The target is the putative dimethylsulfoniopropionate lyase DddL from Cereibacter sphaeroides.

Target sequence: MHSLSERVEQLRLNDCPDWLYLLHEFDALYRQGSDGGSRPIRTHRKRVRDSLALIVEANPAVNDRPPEVKPVTAHLGRALDLGERGAVQGMSRALARVAGRLTWEYGYEKVPKALARKYAYCEILGPRGPICAERLILGFVLFAPSTTYPQHSHKDIEESYISVAGAWSENDAAVHAPGSLILNRPGLEHRITTGDLSPCLLAYAWTGSEERLNQPGMKLSSPRKARIEKGI

Starting antibody Fv, numbered sequentially along each chain: VH: EVQLVQSGAEVKKPGESLKISCKASGYSFTSYWINWVRQMPGKGLEWMGRIYPGDSDTYYAGKFKDQVTISADKSISTAYLQWSSLKASDTAMYYCARLYDSWGYFDYWGQGTLVTVSS VL: DIQMTQSPSSLSASVGDRVTITCRASQDISNYLNWYQQKPGKAPKLLIYDASNLETGVPSRFSGSGSGTDFTFTISSLQPEDIATYYCQQYDYRPYTFGQGTKVEIK

This is the structural model for those sequences.
Amino acid sequence: MHSLSERVEQLRLNDCPDWLYLLHEFDALYRQGSDGGSRPIRTHRKRVRDSLALIVEANPAVNDRPPEVKPVTAHLGRALDLGERGAVQGMSRALARVAGRLTWEYGYEKVPKALARKYAYCEILGPRGPICAERLILGFVLFAPSTTYPQHSHKDIEESYISVAGAWSENDAAVHAPGSLILNRPGLEHRITTGDLSPCLLAYAWTGSEERLNQPGMKLSSPRKARIEKGI
Amino acid sequence: EVQLVQSGAEVKKPGESLKISCKASGYSFTSYWINWVRQMPGKGLEWMGRIYPGDSDTYYAGKFKDQVTISADKSISTAYLQWSSLKASDTAMYYCARLYDSWGYFDYWGQGTLVTVSS
Amino acid sequence: DIQMTQSPSSLSASVGDRVTITCRASQDISNYLNWYQQKPGKAPKLLIYDASNLETGVPSRFSGSGSGTDFTFTISSLQPEDIATYYCQQYDYRPYTFGQGTKVEIK
């Protein structure tokens, strides 16, 4: 018993060139626009990139999860095609190489059935992702066309979204171009609305204390909590 | 311009209650954590706790839990630090400070409130 | 709680000298460390955030470096107005904790 468990070879990031390639594209995505933006955005980009560099250097464990699909994942092929034609095509190519290995899931225990058909996320790197990390969470969220998704960030976490493909707006504001970073301010509501003709693929990053990021049950904002926060 | 203006110095006796204030201006008071930091005479800085005024979520460092109360009144953009029964060991300078983001650094500080507790 | 240990506790140097202060965390805190300056009778002022980033309006003679457990703060050319106590502060884990401070004086 004991000797068998000690002989199991742990797969690590340097053994996984497709995962490593995807992480290099995350670094490139967060390096773009380094000419500035606001100070909060520059600080967040640096936090993501610095944390990612330390994680990659440590050659972390990789624990593959069984692939899992959701209804929205029928849109993934088209989203990747759109992304390959856009400003962040390297990311789309890198994601395509691992697309069949992704575990798509919902961030909440109680998701309205209508919304469940229109979105899902996958964690790439983090406490629960295939690439193990404790101080950073990276992943993707996929939306069907004509989706309205209410969300709310945690007060102890910074999170950002960068569009890889498709058009979306935040809190009924201006439409965001692929490659632009939106920083989700702590404790504020975000409502994501996607266009009618195309799916939307967002890359996301969470930075925060190790304590908060490793907390059991930590997930993206709840649709129910987000609705309450709109001051209705 | 962001400002944190604290209430004036206090001279108190042991056993008395006290509530000191930190009035914020120049930003959205409900969207940033307000922290309290103690500095005993001739000593360093100690983080006491914080409050998120938007929903009154509050965190205390262990040594200050049940020793003080942190509160806020968002209608007048003011945070408070309160003792129900002062001790001589509460003699210190008390600062309020704004947390820049959810878990970053203290970018703006109040001028401090000196509390002297003596018989 | 994460203990932050500064060294030295005080120092005296001449104008123009390079001054170095170290800060050691009791556990890995990545680069989640800030440096503050406190002049006598004043509130602390942020100089450096996230180990190495200079705050807006802070003179370039101030710098910081390090990650993990060992951090360094440097004044490349000490000026008379730099008389102060300097504090490191970690924010990786609550409660947030400060080093005990380093008092810098001019000879």

Every structure and binding effect described here was predicted by computation, and none was measured.

Round 1 made three replacements in the starting design, the initial reference: heavy Y32->W, heavy G104->Y and light S30->D. Predicted binding was unchanged and poor. Neither antibody could be placed reliably on the target, so there were no contacts to compare.

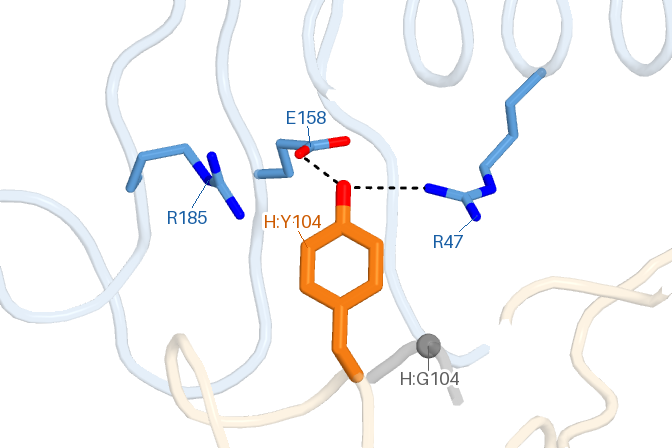
Heavy G104->Y near target R47, E158 and R185, with the old side chain gray, the new one orange and target residues blue. Here and below, any dashes link polar atoms that lie close in one sampled model; the discussion ignores those that don't recur across predictions.

Round 2 tried heavy W33->K and light R94->N, and computed binding stayed just as poor. Adding a positive charge to one chain and removing one from the other produced no settled binding mode.

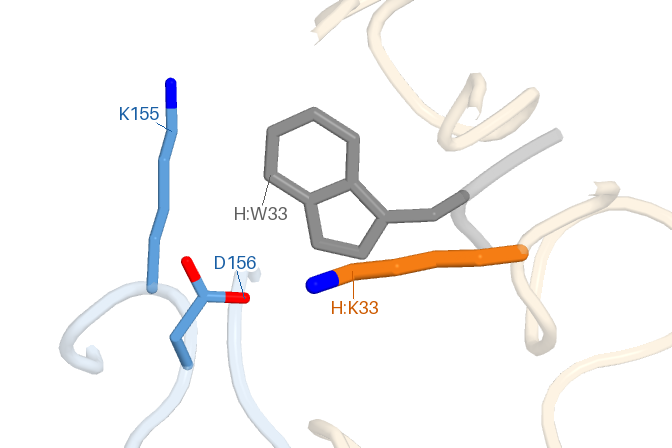
Heavy W33->K beside target K155 and D156.

Round 3 combined heavy Y59->N, light Y93->N and light Y96->W. The predicted effect was neutral. The antibody's placement remained uncertain, and the starting design was still the reference.

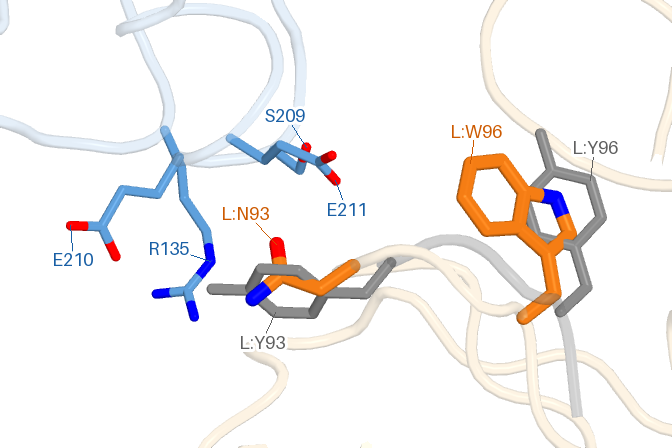
Light Y93->N and Y96->W with target R135, S209, E210 and E211.

In round 4, heavy Y59->N and light Y93->N returned with light N31->Y. Predicted affinity rose sharply, and this design became the reference. In the now well-defined complex, light Y31 of CDR-L1 lay along a target helix, against R47, D50, S51 and L54, and hydrogen-bonded to S51 and the R47 backbone. Tyrosine suits such a mixed surface because it offers both a broad ring and a polar tip.

Heavy N59 made no lasting contact, and light N93 only grazed target E210 and E211. Both had been present in round 3, which points to the tyrosine as the likely cause, although that round also differed at light position 96.

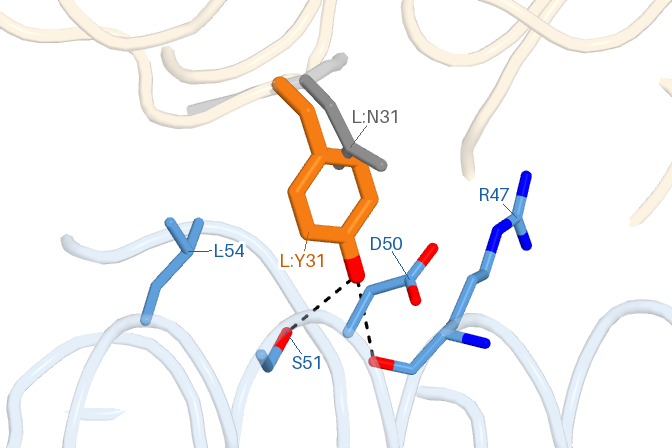
Light N31->Y with target R47, D50, S51 and L54.

Round 5 placed heavy Y100->W and S102->N in CDR-H3. The predicted effect was probably negative, and neither was kept. Heavy W100 covered target P40, T43 and R47, where tyrosine had only brushed P40. However, heavy S102 had hydrogen-bonded to the backbone of target H154 and I157, and asparagine retained only the H154 bond. Heavy W103 also lost contact with target I157, so these losses may have outweighed the added packing.

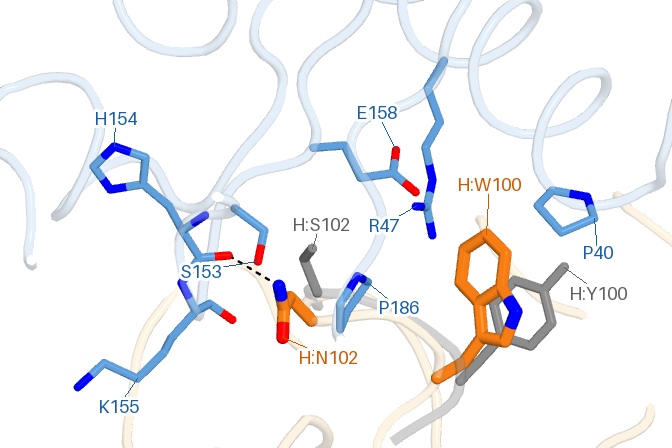
Heavy S102->N and Y100->W with target P40, R47, H154, K155 and P186.

Round 6 tested heavy S102->Q alone. Computed binding went up, and glutamine entered the reference. It kept serine's packing against target D156 and I157, reached H154, K155 and P186 as well, and exchanged the old hydrogen bonds for one to the D156 backbone. Wider coverage by a longer, neutral side chain plausibly explains the gain, which came even though heavy W103 again parted from target I157.

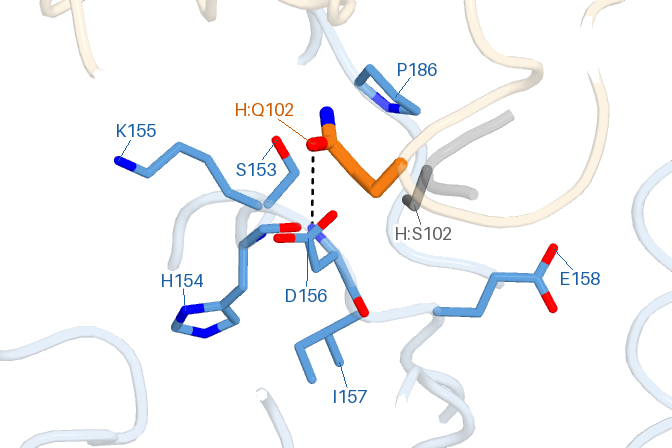
Heavy S102->Q with target S153 through E158 and P186.

Round 7 introduced heavy D101->H, Q102->S and G104->S, a set predicted to be severely damaging, and it was discarded. Heavy D101 had formed a salt bridge with target R185 while sitting near the like-charged E158. Histidine hydrogen-bonded to target E158 and packed more widely, but gave up the salt bridge. Heavy S102 returned to its smaller footprint, while heavy S104 gained a hydrogen bond to target R47. Undoing round 6 presumably contributed, and the lost charge pair may have added to the cost.

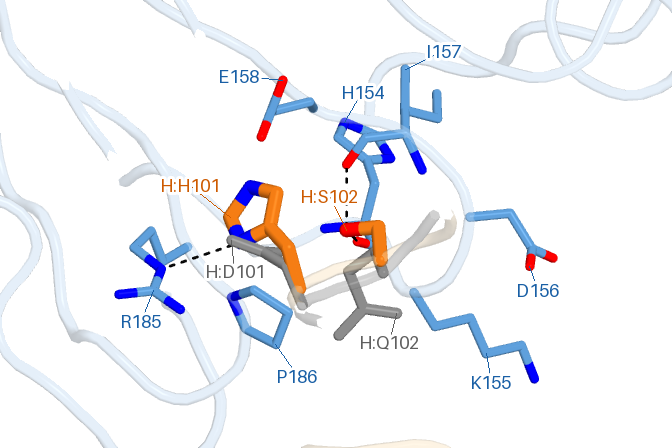
Heavy Q102->S and D101->H with target H154 through E158, R185 and P186.

Round 8 paired heavy Q102->Y with light Y31->N. Predicted affinity fell steeply, leaving the reference in place. The complex was no longer well defined, so the new contacts could not be read. Side chains that had held two separate target patches were replaced together, and their shares of the loss remained unknown.

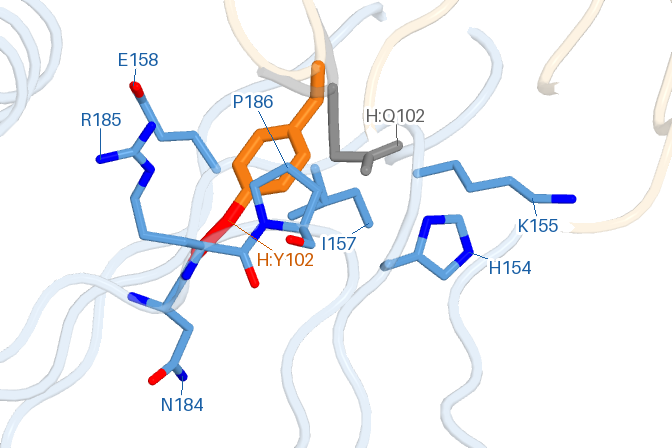
Heavy Q102->Y near target H154, K155, I157 and N184 through P186.

With light Y91->D in CDR-L3, round 9 greatly reduced predicted binding, and tyrosine was retained. It had hydrogen-bonded to target R47. Aspartate could in principle pair with that arginine, yet the antibody lost its reliable placement. The ring may have supported the surrounding loops, or a charge may have been poorly accommodated there.

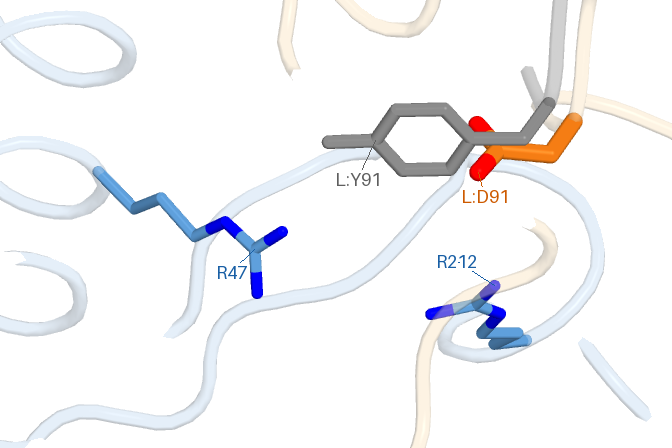
Light Y91->D with target R47 and R212.

Round 10 brought together heavy Q102->H, light Y31->N and light N93->K. Computed binding went down, so none was carried forward. Heavy H102 packed broadly and bonded to the backbone of target H154 and N184, and light K93 formed a salt bridge with target E210. Light N31, though, merely skimmed target D50, where tyrosine had covered a stretch of helix. Light Y49 and Y91 also lost contacts with target R39 and R47, respectively. The looser hold on the helix probably cost more than the new contacts supplied.

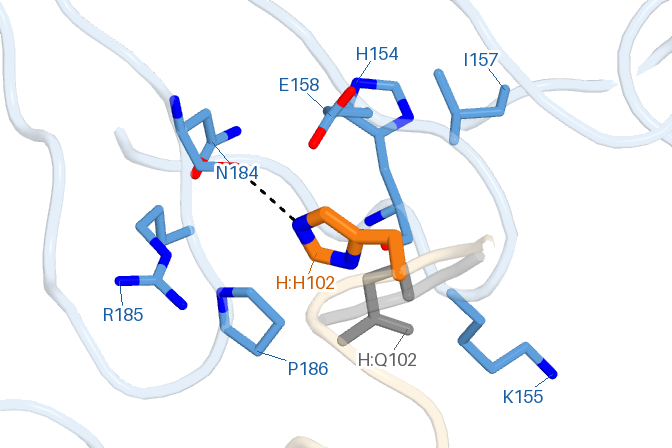
Heavy Q102->H among target H154, K155, I157, E158, N184 and P186.

The replacements in round 11 were heavy G104->S, light S30->W and light Y96->W. Predicted binding improved, and all three joined the reference. Light S30 had rested only against target R135, whereas tryptophan also reached S51, L54 and I55, covering hydrophobic helix surface beside light Y31. Heavy S104 offered target R47 a hydroxyl that glycine lacked, and the heavy Y100 backbone bonded to target R185. Light W96 had no persistent contact, and light Y91 lost its bond to target R47. Light W30 and heavy S104 were thus the likelier contributors, though neither was tested alone.

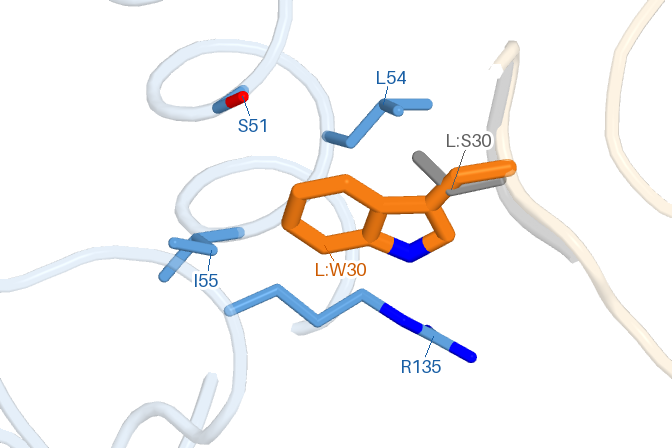
Light S30->W with target S51, L54, I55 and R135.

Round 12 made the single replacement heavy Q102->D, whose predicted effect was strongly negative. Glutamine stayed. Aspartate lost contact with target I157 but still touched K155, D156 and P186, and it bonded to the D156 backbone. So small a change in contacts hardly explains the drop. A likelier cause was the extra negative charge near target D156 and E158, next to the already acidic heavy D101.

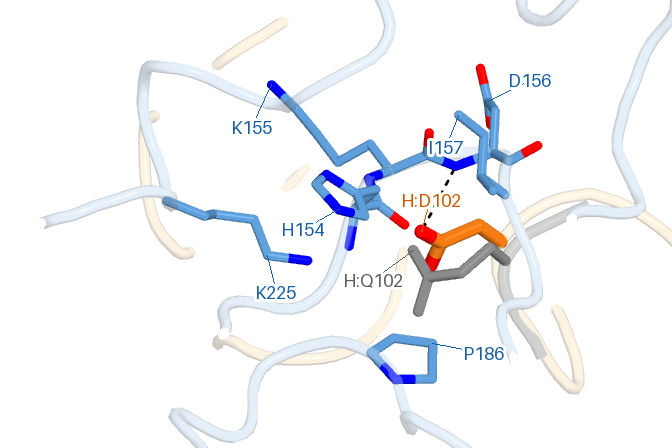
Heavy Q102->D with target H154 through I157, P186 and K225.

In round 13, heavy S104->T and light S52->D were predicted to be tolerated, with no clear gain, and the reference stood. Threonine leaned against target R47 without serine's hydrogen bond. In CDR-L2, light D52 turned a faint contact with target K46 into a salt bridge, while light N53 lost its packing there. Gains and losses may have cancelled, or each may have mattered little.

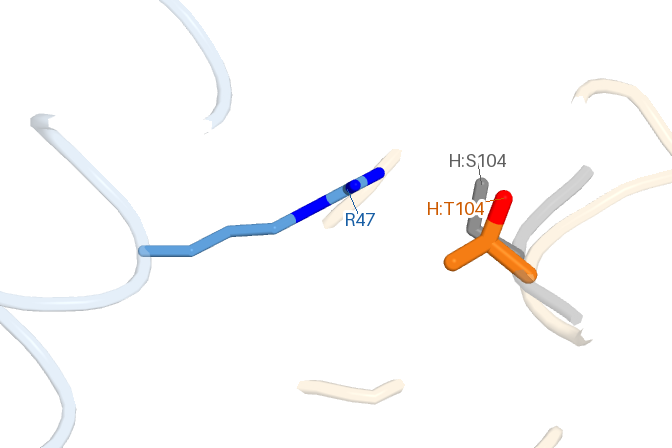
Heavy S104->T beside target R47.

Round 14 tried heavy Q102->N and S104->N. Predicted affinity fell, and both were dropped. Heavy N102, one carbon shorter than glutamine, bonded to the target K155 backbone and still met P186, but no longer packed against K155, D156 or I157. Heavy N104 touched target R47 without hydrogen-bonding to it. Either loss could have been responsible.

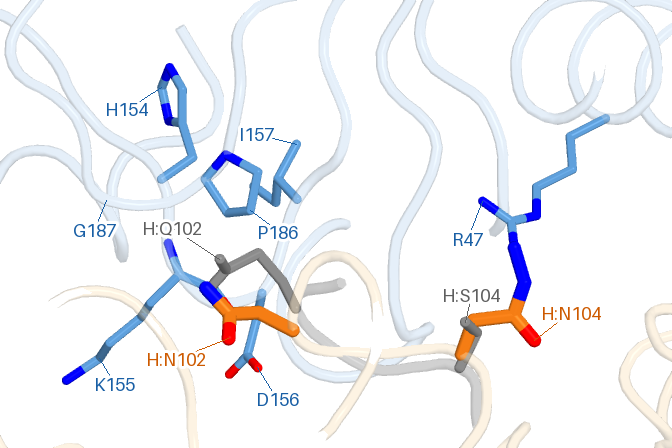
Heavy Q102->N and S104->N with target R47, H154 through I157 and P186.

Round 15 combined heavy S31->P in CDR-H1 with light D92->Q in CDR-L3. The pair was predicted to be advantageous and passed into the reference. Proline settled against target P186 and G187, which serine had scarcely reached, and heavy Y32 joined it on P186. Light Q92 traded aspartate's salt bridge with target R135 for packing against that residue and hydrogen bonds to both R135 and E210. An amide can accept a bond from arginine and donate one to glutamate, which may suit this spot, but the two replacements were not separated.

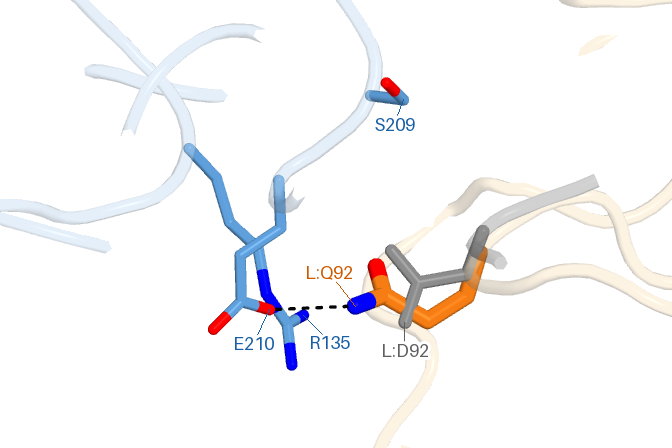
Light D92->Q with target R135, S209 and E210.

Round 16 applied heavy P31->S, Y100->W and Q102->A. Computed binding held about level, and the reference was kept. Serine gave up proline's packing, alanine reached only target D156, and heavy W33 and R50 lost their polar bonds to that aspartate. In return, heavy W100 pressed against target R39, P40 and R185, which tyrosine had only brushed. The larger ring may have compensated for the smaller side chains.

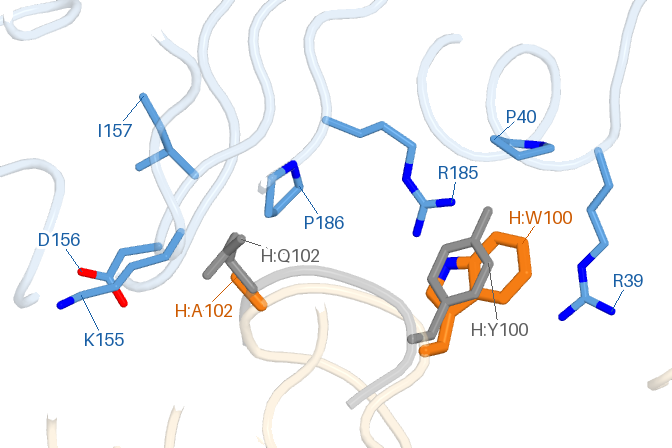
Heavy Q102->A and Y100->W with target R39, P40, D156, R185 and P186.

Round 17 tested light S52->D by itself. Predicted binding was essentially unchanged, and the replacement was not adopted. A salt bridge with target K46 again replaced a glancing contact, while heavy P31 and Y32 slipped away from target P186. A surface charge pair often gains little over contact with water, which may have applied here.

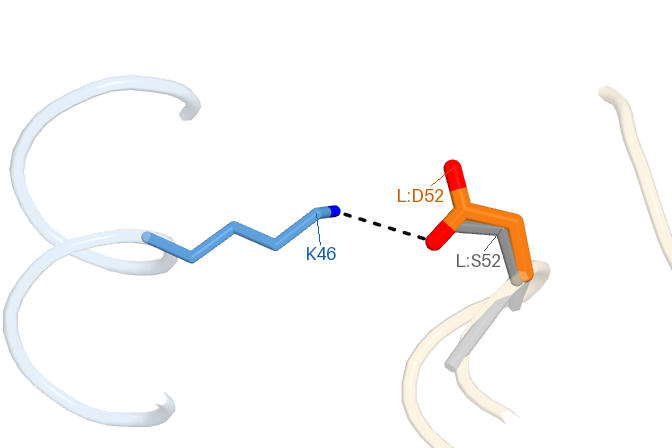
Light S52->D beside target K46.

The best design overall came from round 15, with a well-defined modelled interface and predicted binding far above that of the start. It carried heavy S31->P, Y59->N, S102->Q and G104->S, together with light S30->W, N31->Y, D92->Q, Y93->N and Y96->W.

Its sequence: VH: EVQLVQSGAEVKKPGESLKISCKASGYSFTPYWINWVRQMPGKGLEWMGRIYPGDSDTNYAGKFKDQVTISADKSISTAYLQWSSLKASDTAMYYCARLYDQWSYFDYWGQGTLVTVSS VL: DIQMTQSPSSLSASVGDRVTITCRASQDIWYYLNWYQQKPGKAPKLLIYDASNLETGVPSRFSGSGSGTDFTFTISSLQPEDIATYYCQQYQNRPWTFGQGTKVEIK

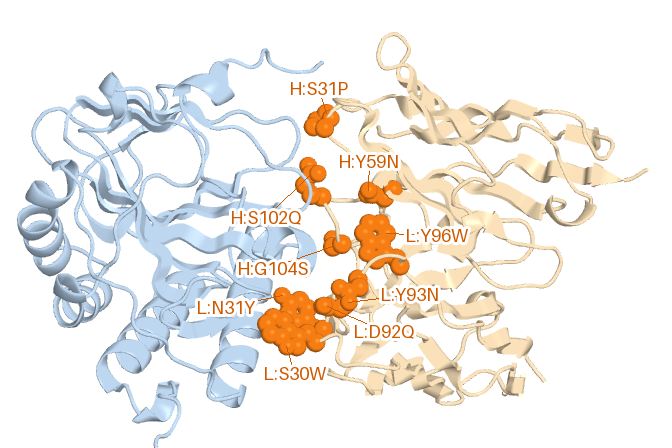
The whole final complex, with the target pale blue, the binder pale orange and side chains that differ from the start as orange spheres.

Against this target, the predictions favored large aromatics at light 30 and 31, covering the target helix from R47 to I55. They favored glutamine at heavy 102, against target K155, D156 and P186, although alanine was tolerated in a combination that included heavy W100. Serine at heavy 104, proline at heavy 31 and glutamine at light 92 were supported only as parts of combined replacements.

Complementary charges surrounded these positions in the model. Heavy D55 and D57 met target K155, heavy R50 met target D156, and heavy D101 and light D50 met target R47, while light E55 and R94 paired with target R39 and E211, respectively. The predictions argued most clearly against aspartate at heavy 102 or light 91, and also against combinations that removed light Y31 or heavy D101. An extra salt bridge to target K46 brought no predicted benefit.